# Substitutions in a minibinder against a putative transcriptional regulator

The target is a putative transcriptional regulator from the Terrabacteria group.

Target sequence: MKKPDAAGGDISLGECLYRRVLELLESKWTVLVLHALDGGRQRYRQIEARIQDITQKMLTQTLRRMERDGLIRRIVHPTVPPAVEYELTDLGRSLMPHIRGFRTWAAEHFAEVVAARAEYDRKYGQRDAAE

Starting binder sequence: GFNFKSEEEKEMVKELILELMKIVKLLIKFVEKSKLDKKKKEEIIDYLDNIEDYLVELYMEVEDS

Modelled complex:
Amino acid sequence: MKKPDAAGGDISLGECLYRRVLELLESKWTVLVLHALDGGRQRYRQIEARIQDITQKMLTQTLRRMERDGLIRRIVHPTVPPAVEYELTDLGRSLMPHIRGFRTWAAEHFAEVVAARAEYDRKYGQRDAAE
Amino acid sequence: GFNFKSEEEKEMVKELILELMKIVKLLIKFVEKSKLDKKKKEEIIDYLDNIEDYLVELYMEVEDS
């Protein structure tokens, strides 16, 4: 595994660890499911109810991808009838402090991002019109 | 597993399973608003939740085929 940033050299996009992590979390639904399960085990309908606007298709596909990536596990209860719950694995739980860190950054600084966007749009919108 | 003749056939089956899940969700809502006593509602909804769990499993199995 390469550490392209540590040596100050080029970053290989195909082997970049940052890209691989970002791809893991590419879907906003992945982050929302992680949050839904942060408090403990949930059944499918409970997860769906916690995530506004998620469709059953998106939730089912998201749970499958997260299970394949090792972020969640299914728990089949041997009751009659059987019930299924989902929970974070240790790997899935290990992501939560980092996700919360990004949320903290956004809370503190996202207004600055919005301001920069507005200034950029004002500047280049005027420039595009003059050109 | 399943052996589909085409990706189109596989996607159609997955969409039909999603429609079944929508029907189960509707049944749960109907039961919640019914005049049944609380204990009976909880029993029926638990069965419907388990049916939904199995439909999710079926969807994933088709997806993997």

All structures and binding effects here come from computation rather than measurement.

## The binder's second helix

The first variant carries D53Y. Binder Asp53 forms a salt bridge with target Arg43, hydrogen-bonds to the backbone of target Val84 and rests against that valine. Introducing D53Y is predicted to lower binding sharply. The variant has no reliable placement on the target, perhaps because a bulky, neutral ring cannot replace a short carboxylate with two polar partners.

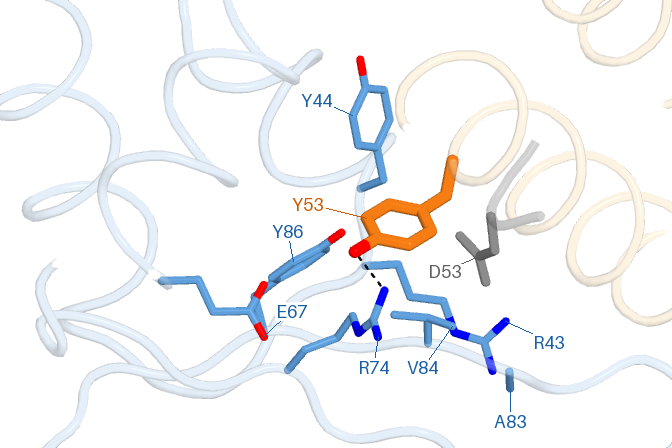
D53Y near target Arg43, Tyr44 and Val84, with the old side chain gray, the new one orange and target residues blue. Only one of the repeated predictions is pictured each time, with dashes for its possible hydrogen bonds; the text counts only contacts that most of the models share.

M60I replaces a binder methionine that lies against target Thr60, Leu63 and Arg64. The binder ends up with about the same predicted affinity, and the parent sequence stays. Ile60 touches only target Arg64, so a shorter hydrophobic side chain seems tolerable despite its reduced reach.

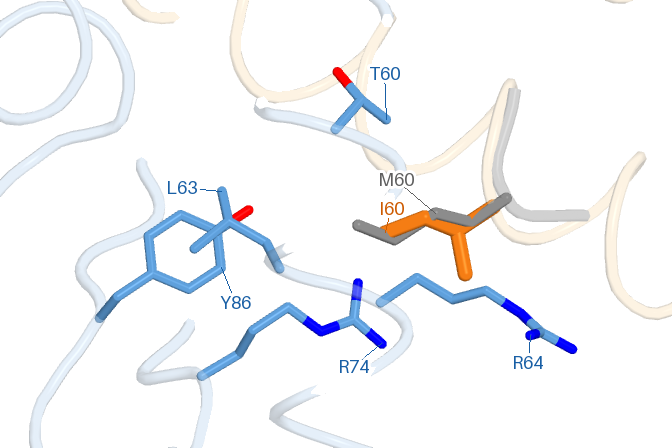
M60I beside target Thr60, Leu63 and Arg64.

I45W enlarges binder Ile45, which only grazes target Arg45. The substitution is worth a look because it impairs modelled binding. Trp45 still just brushes that arginine, while binder Tyr54 loses contact with target Pro82. The large ring may disturb the binder's own packing.

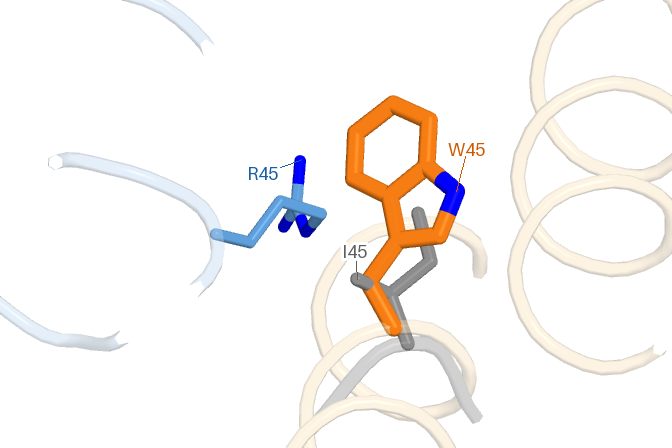
I45W near target Arg45.

D53I puts a branched hydrocarbon in place of the aspartate that holds target Arg43 and Val84. What this does to predicted binding, relative to the parent sequence, is reduce it greatly. No dependable complex emerges, plausibly because isoleucine can supply neither the salt bridge nor the side-chain hydrogen bond.

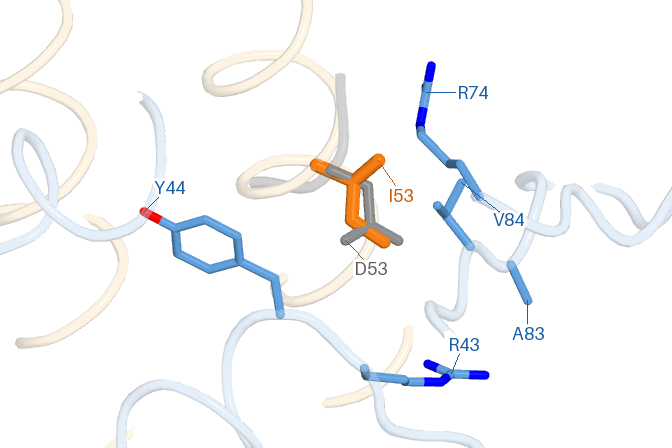
D53I with target Arg43, Ala83 and Val84.

D53A trims the same aspartate, the partner of target Arg43 and Val84, to a methyl group. The sequence containing it is expected to bind more loosely. Ala53 still touches target Val84 but makes neither polar contact. Binder Asp49 picks up a salt bridge to target Arg43, which, along with alanine's small size, may limit the damage.

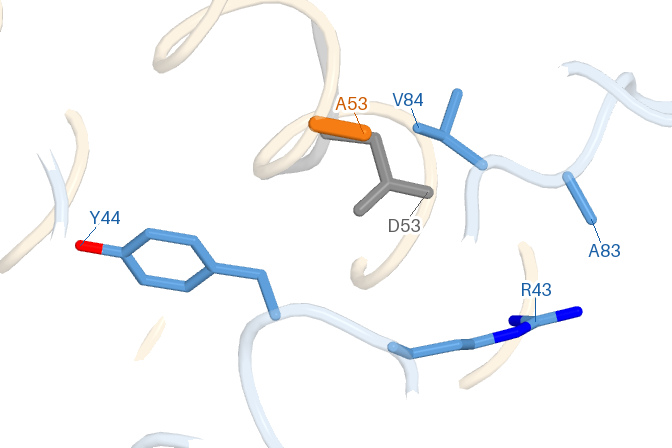
D53A with target Arg43, Tyr44 and Val84.

M60E introduces a charge where the binder's methionine meets target Thr60, Leu63 and Arg64. By prediction, it leaves the binder holding the target far less tightly. The bound arrangement becomes uncertain. Although an arginine is nearby, this patch probably offers mostly nonpolar surface, where a carboxylate would shed water for little return.

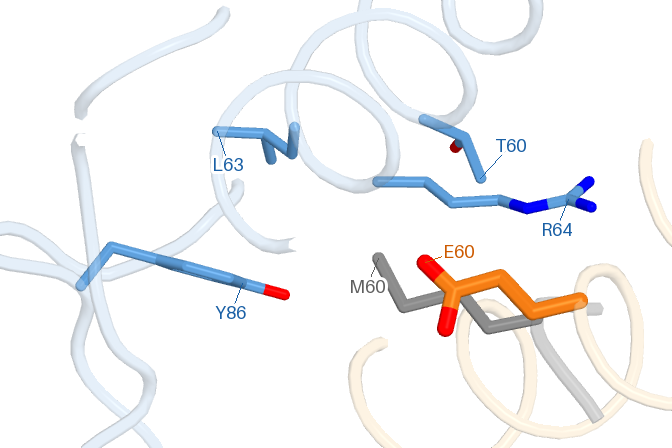
M60E near target Thr60, Leu63, Arg64 and Tyr86.

M60W exchanges that methionine, with its contacts to target Thr60, Leu63 and Arg64, for a broad aromatic ring. Introducing it is predicted to raise binding, and it enters the parent sequence. Trp60 keeps those neighbors, reaches target Arg74 and hydrogen-bonds to the backbone of target Thr60. The indole likely suits the patch by pairing a large nonpolar face with a hydrogen-bond donor.

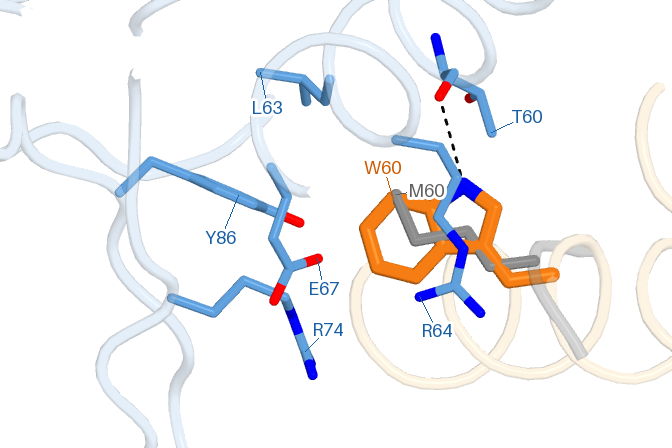
M60W among target Thr60, Leu63, Arg64 and Arg74.

D53P removes the binder carboxylate that engages target Arg43 and Val84. With this substitution, the binder ends up with much weaker computed binding. No trustworthy bound position is found. Besides lacking the polar group, proline has no backbone NH and may distort the helix.

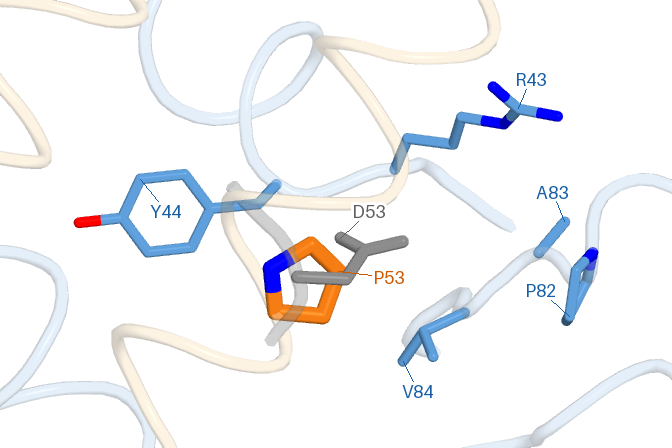
D53P near target Arg43, Pro82 and Val84.

## The contact with target Tyr44 and the interface margins

M21V shortens Met21, on the binder's first helix, which nestles against target Tyr44 and Gln56 and makes a backbone hydrogen bond to the latter. It merits a look because it severely impairs predicted binding. The model cannot place this variant with confidence. Valine may be too short to fill the space, and its branching is less favorable in a helix.

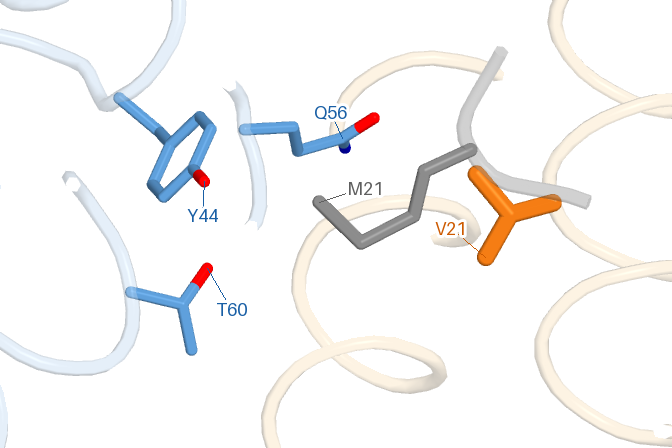
M21V with target Tyr44, Gln56 and Thr60.

I45Q makes binder Ile45, in glancing contact with target Arg45, polar. What the variant does to modelled binding is reduce it substantially. Gln45 has no persistent target contact, but losing so faint a touch hardly explains the result. Taken with I45W, it suggests that the binder's fold needs a modestly sized hydrophobic residue here.

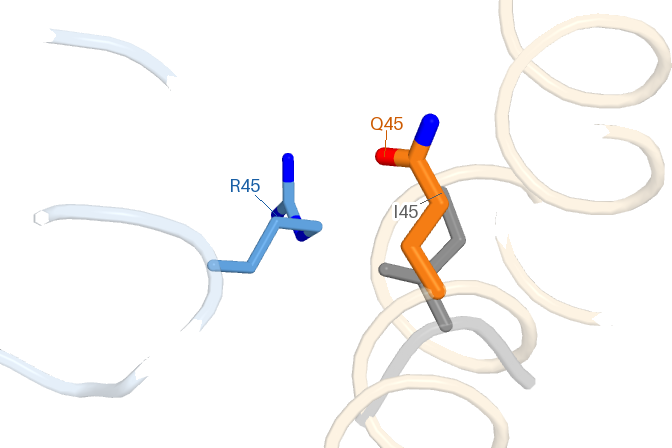
I45Q near target Arg45.

V62A shrinks binder Val62, which has no lasting contact with the target. The sequence containing it is predicted to bind more tightly and becomes the parent sequence. Ala62 also stays clear of the target. Elsewhere, binder Asn50 gains a hydrogen bond to the backbone of target Pro81, and binder Tyr54 leaves target Pro82. The effect is presumably indirect, perhaps through alanine's preference for helices or a small shift in packing.

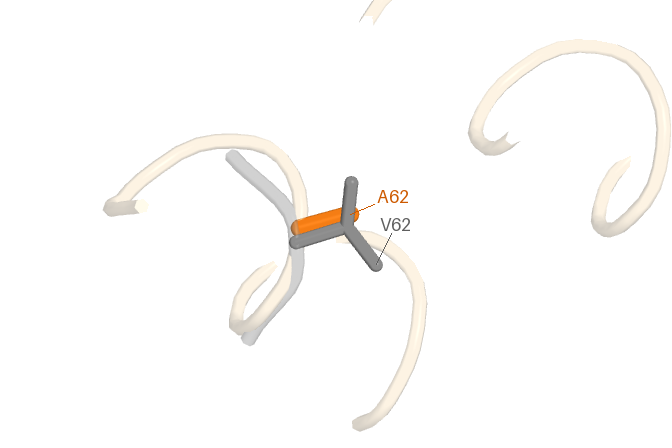
V62A, with no target residue close enough to be drawn.

## Facing target Glu48, Gln56 and Gln61

E52Y replaces binder Glu52, which leans on target Tyr44 and hydrogen-bonds to target Gln56 but sits near the like charge of target Glu48. It probably leaves the binder holding on about as tightly, according to the prediction, and is not kept. Tyr52 contacts target Tyr44 and Arg45 and hydrogen-bonds to target Glu48 and Gln56. Binder Leu18 and Asp49 gain packing, but binder Met21 loses its hydrogen bond to target Gln56, and binder Trp60 parts from target Leu63. These gains and losses may cancel.

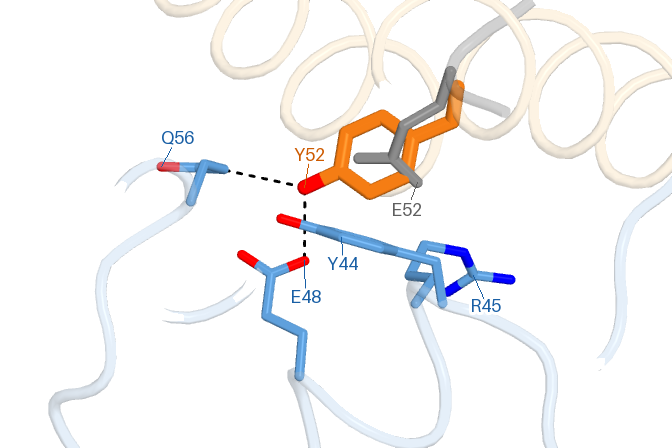
E52Y among target Tyr44, Arg45, Glu48 and Gln56.

E52M swaps the same glutamate, next to target Tyr44, Glu48 and Gln56, for a flexible, neutral chain. Introducing it is expected to raise binding, and it joins the parent sequence. Met52 keeps only the contact with target Tyr44. Relief of charge repulsion likely outweighs the lost hydrogen bond, without the rearrangements that accompany tyrosine.

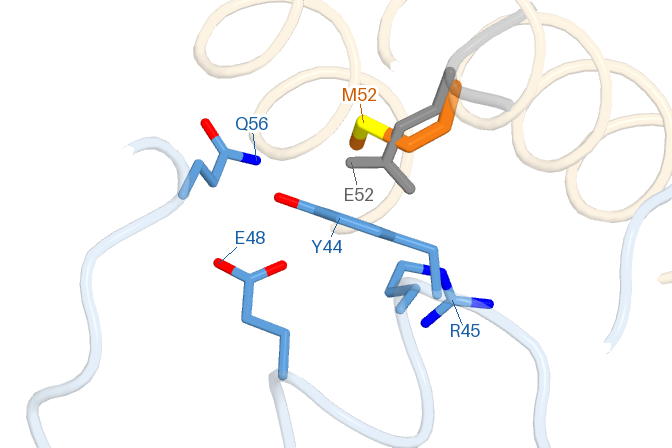
E52M among target Tyr44, Arg45, Glu48 and Gln56.

Y59N removes the ring of binder Tyr59, which rests on target Thr60 and hydrogen-bonds to target Gln61. The binder ends up binding worse in the model. Asn59 still meets the threonine but loses the hydrogen bond, probably for lack of reach. A new contact between binder Trp60 and target Glu67 does not appear to compensate.

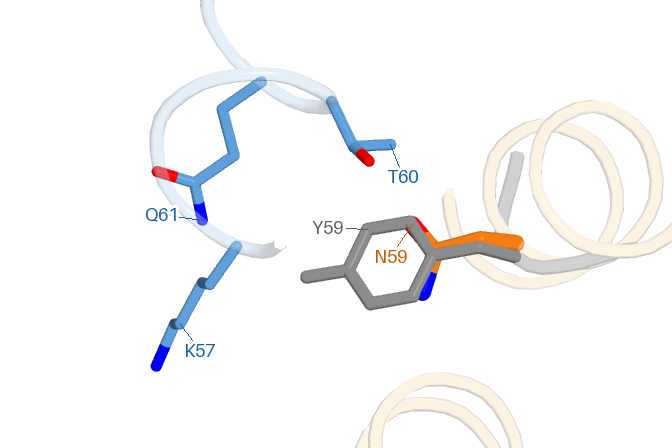
Y59N beside target Lys57, Thr60 and Gln61.

## Around target Arg43, Tyr44 and Arg45

D53I returns on the current parent sequence, where binder Asp53 still holds target Arg43 and Val84. It is worth another look because it again greatly impairs predicted binding. This time Ile53 can be placed against target Val84, without either polar bond. Binder Asp46, Asp49 and Asn50 find new contacts, but the latter two lose hydrogen bonds to target Arg43, and binder Glu32 loses its salt bridge to target Arg45. Asp53 seems to organize the surrounding polar network.

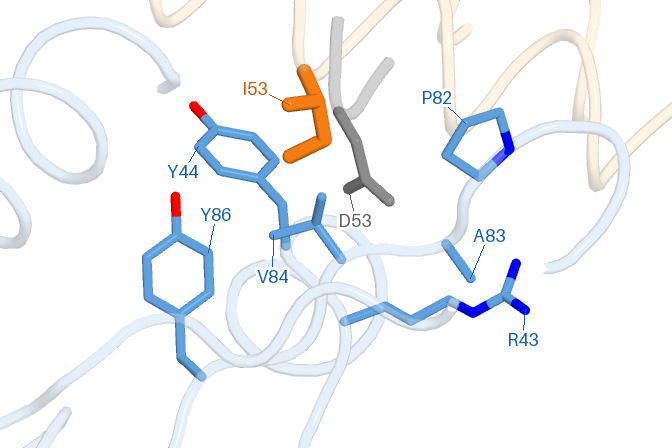
D53I with target Arg43, Pro82, Val84 and Tyr86.

M52Q puts an amide where binder Met52 touches target Tyr44. What this does to computed binding is essentially nothing, so methionine stays. Gln52 makes the same contact, which supports the idea that removing the negative charge matters more here than adding hydrophobicity.

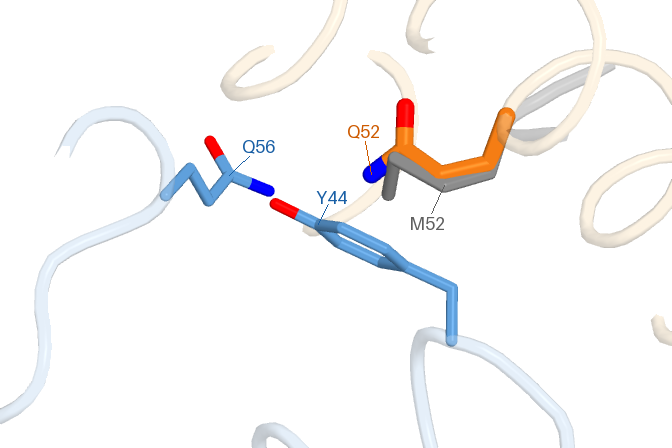
M52Q beside target Tyr44 and Gln56.

D49S neutralizes binder Asp49, which has a backbone hydrogen bond to target Arg43 and a salt bridge with target Arg45. The sequence containing it binds with about unchanged predicted tightness and is not carried forward. Ser49 keeps the backbone bond and hydrogen-bonds to target Arg45, although binder Glu32 loses its salt bridge to that arginine. A small polar group appears sufficient.

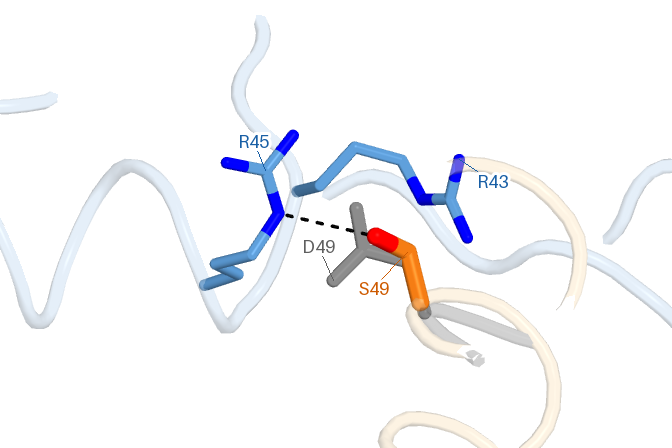
D49S with target Arg43 and Arg45.

I28V takes one carbon from binder Ile28, which lies against target Arg45. It is expected to leave the binder attached about as tightly, and the parent sequence stands. Val28 retains the contact, suggesting that the extra carbon contributes little.

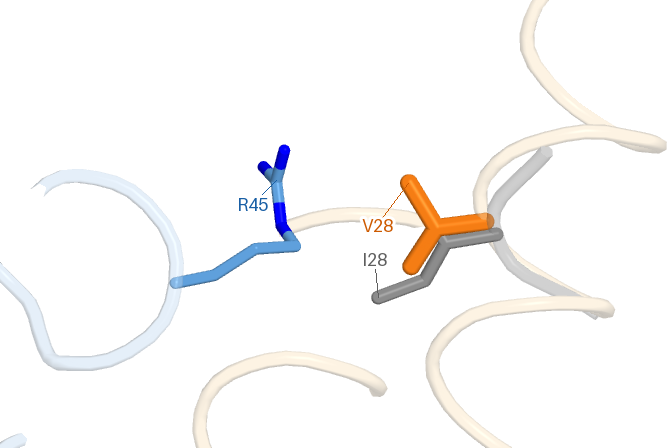
I28V beside target Arg45.

D49H installs a ring in place of the aspartate that engages target Arg43 and Arg45. Introducing it is predicted to lower binding steeply. His49 keeps the backbone hydrogen bond and presses against both arginines, but has no salt bridge, and binder Ile28 and Glu32 both lose target Arg45. Since serine also gives up the charge and the Glu32 bridge at no clear cost, histidine's bulk is the likelier cause, perhaps by displacing that arginine.

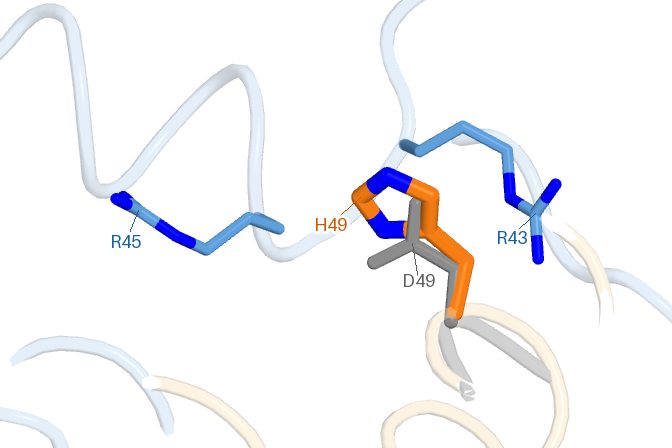
D49H with target Arg43 and Arg45.

## The whole interface

The best design combines M60W, V62A and E52M, and is predicted to bind far better than the starting sequence, with a confidently modelled interface.

Final binder sequence: GFNFKSEEEKEMVKELILELMKIVKLLIKFVEKSKLDKKKKEEIIDYLDNIMDYLVELYWEAEDS

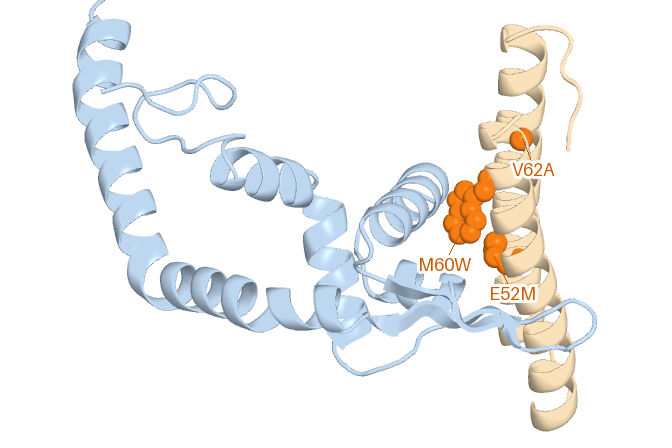
The final complex, with the target pale blue, the binder pale orange and side chains that differ from the start as orange spheres.

The predictions favor a precise polar anchor supported by broad packing. The anchor is binder Asp53, whose short carboxylate joins target Arg43 to the backbone of target Val84. Tyrosine, isoleucine and proline there are very costly, and alanine less so. Nearby, binder position 49 accepts a small polar partner for target Arg45, either aspartate or serine, and position 28 accepts isoleucine or valine.

For packing, the predictions favor tryptophan at binder position 60, which in the final complex covers target Thr60, Leu63, Arg64, Arg74 and Tyr86. They also favor the reach of binder Met21 toward target Tyr44 and Gln56, and of binder Tyr59 toward target Gln61. Binder position 52, near target Glu48, does best with a flexible, neutral side chain such as methionine or glutamine. Away from the main contacts, binder Ile45 and Ala62 are preferred, possibly for the sake of the fold.

On the binder, the predictions argue against negative charge at 52 or 60, histidine's bulk at 49, shortened side chains at 21 or 59, and a polar or oversized residue at 45.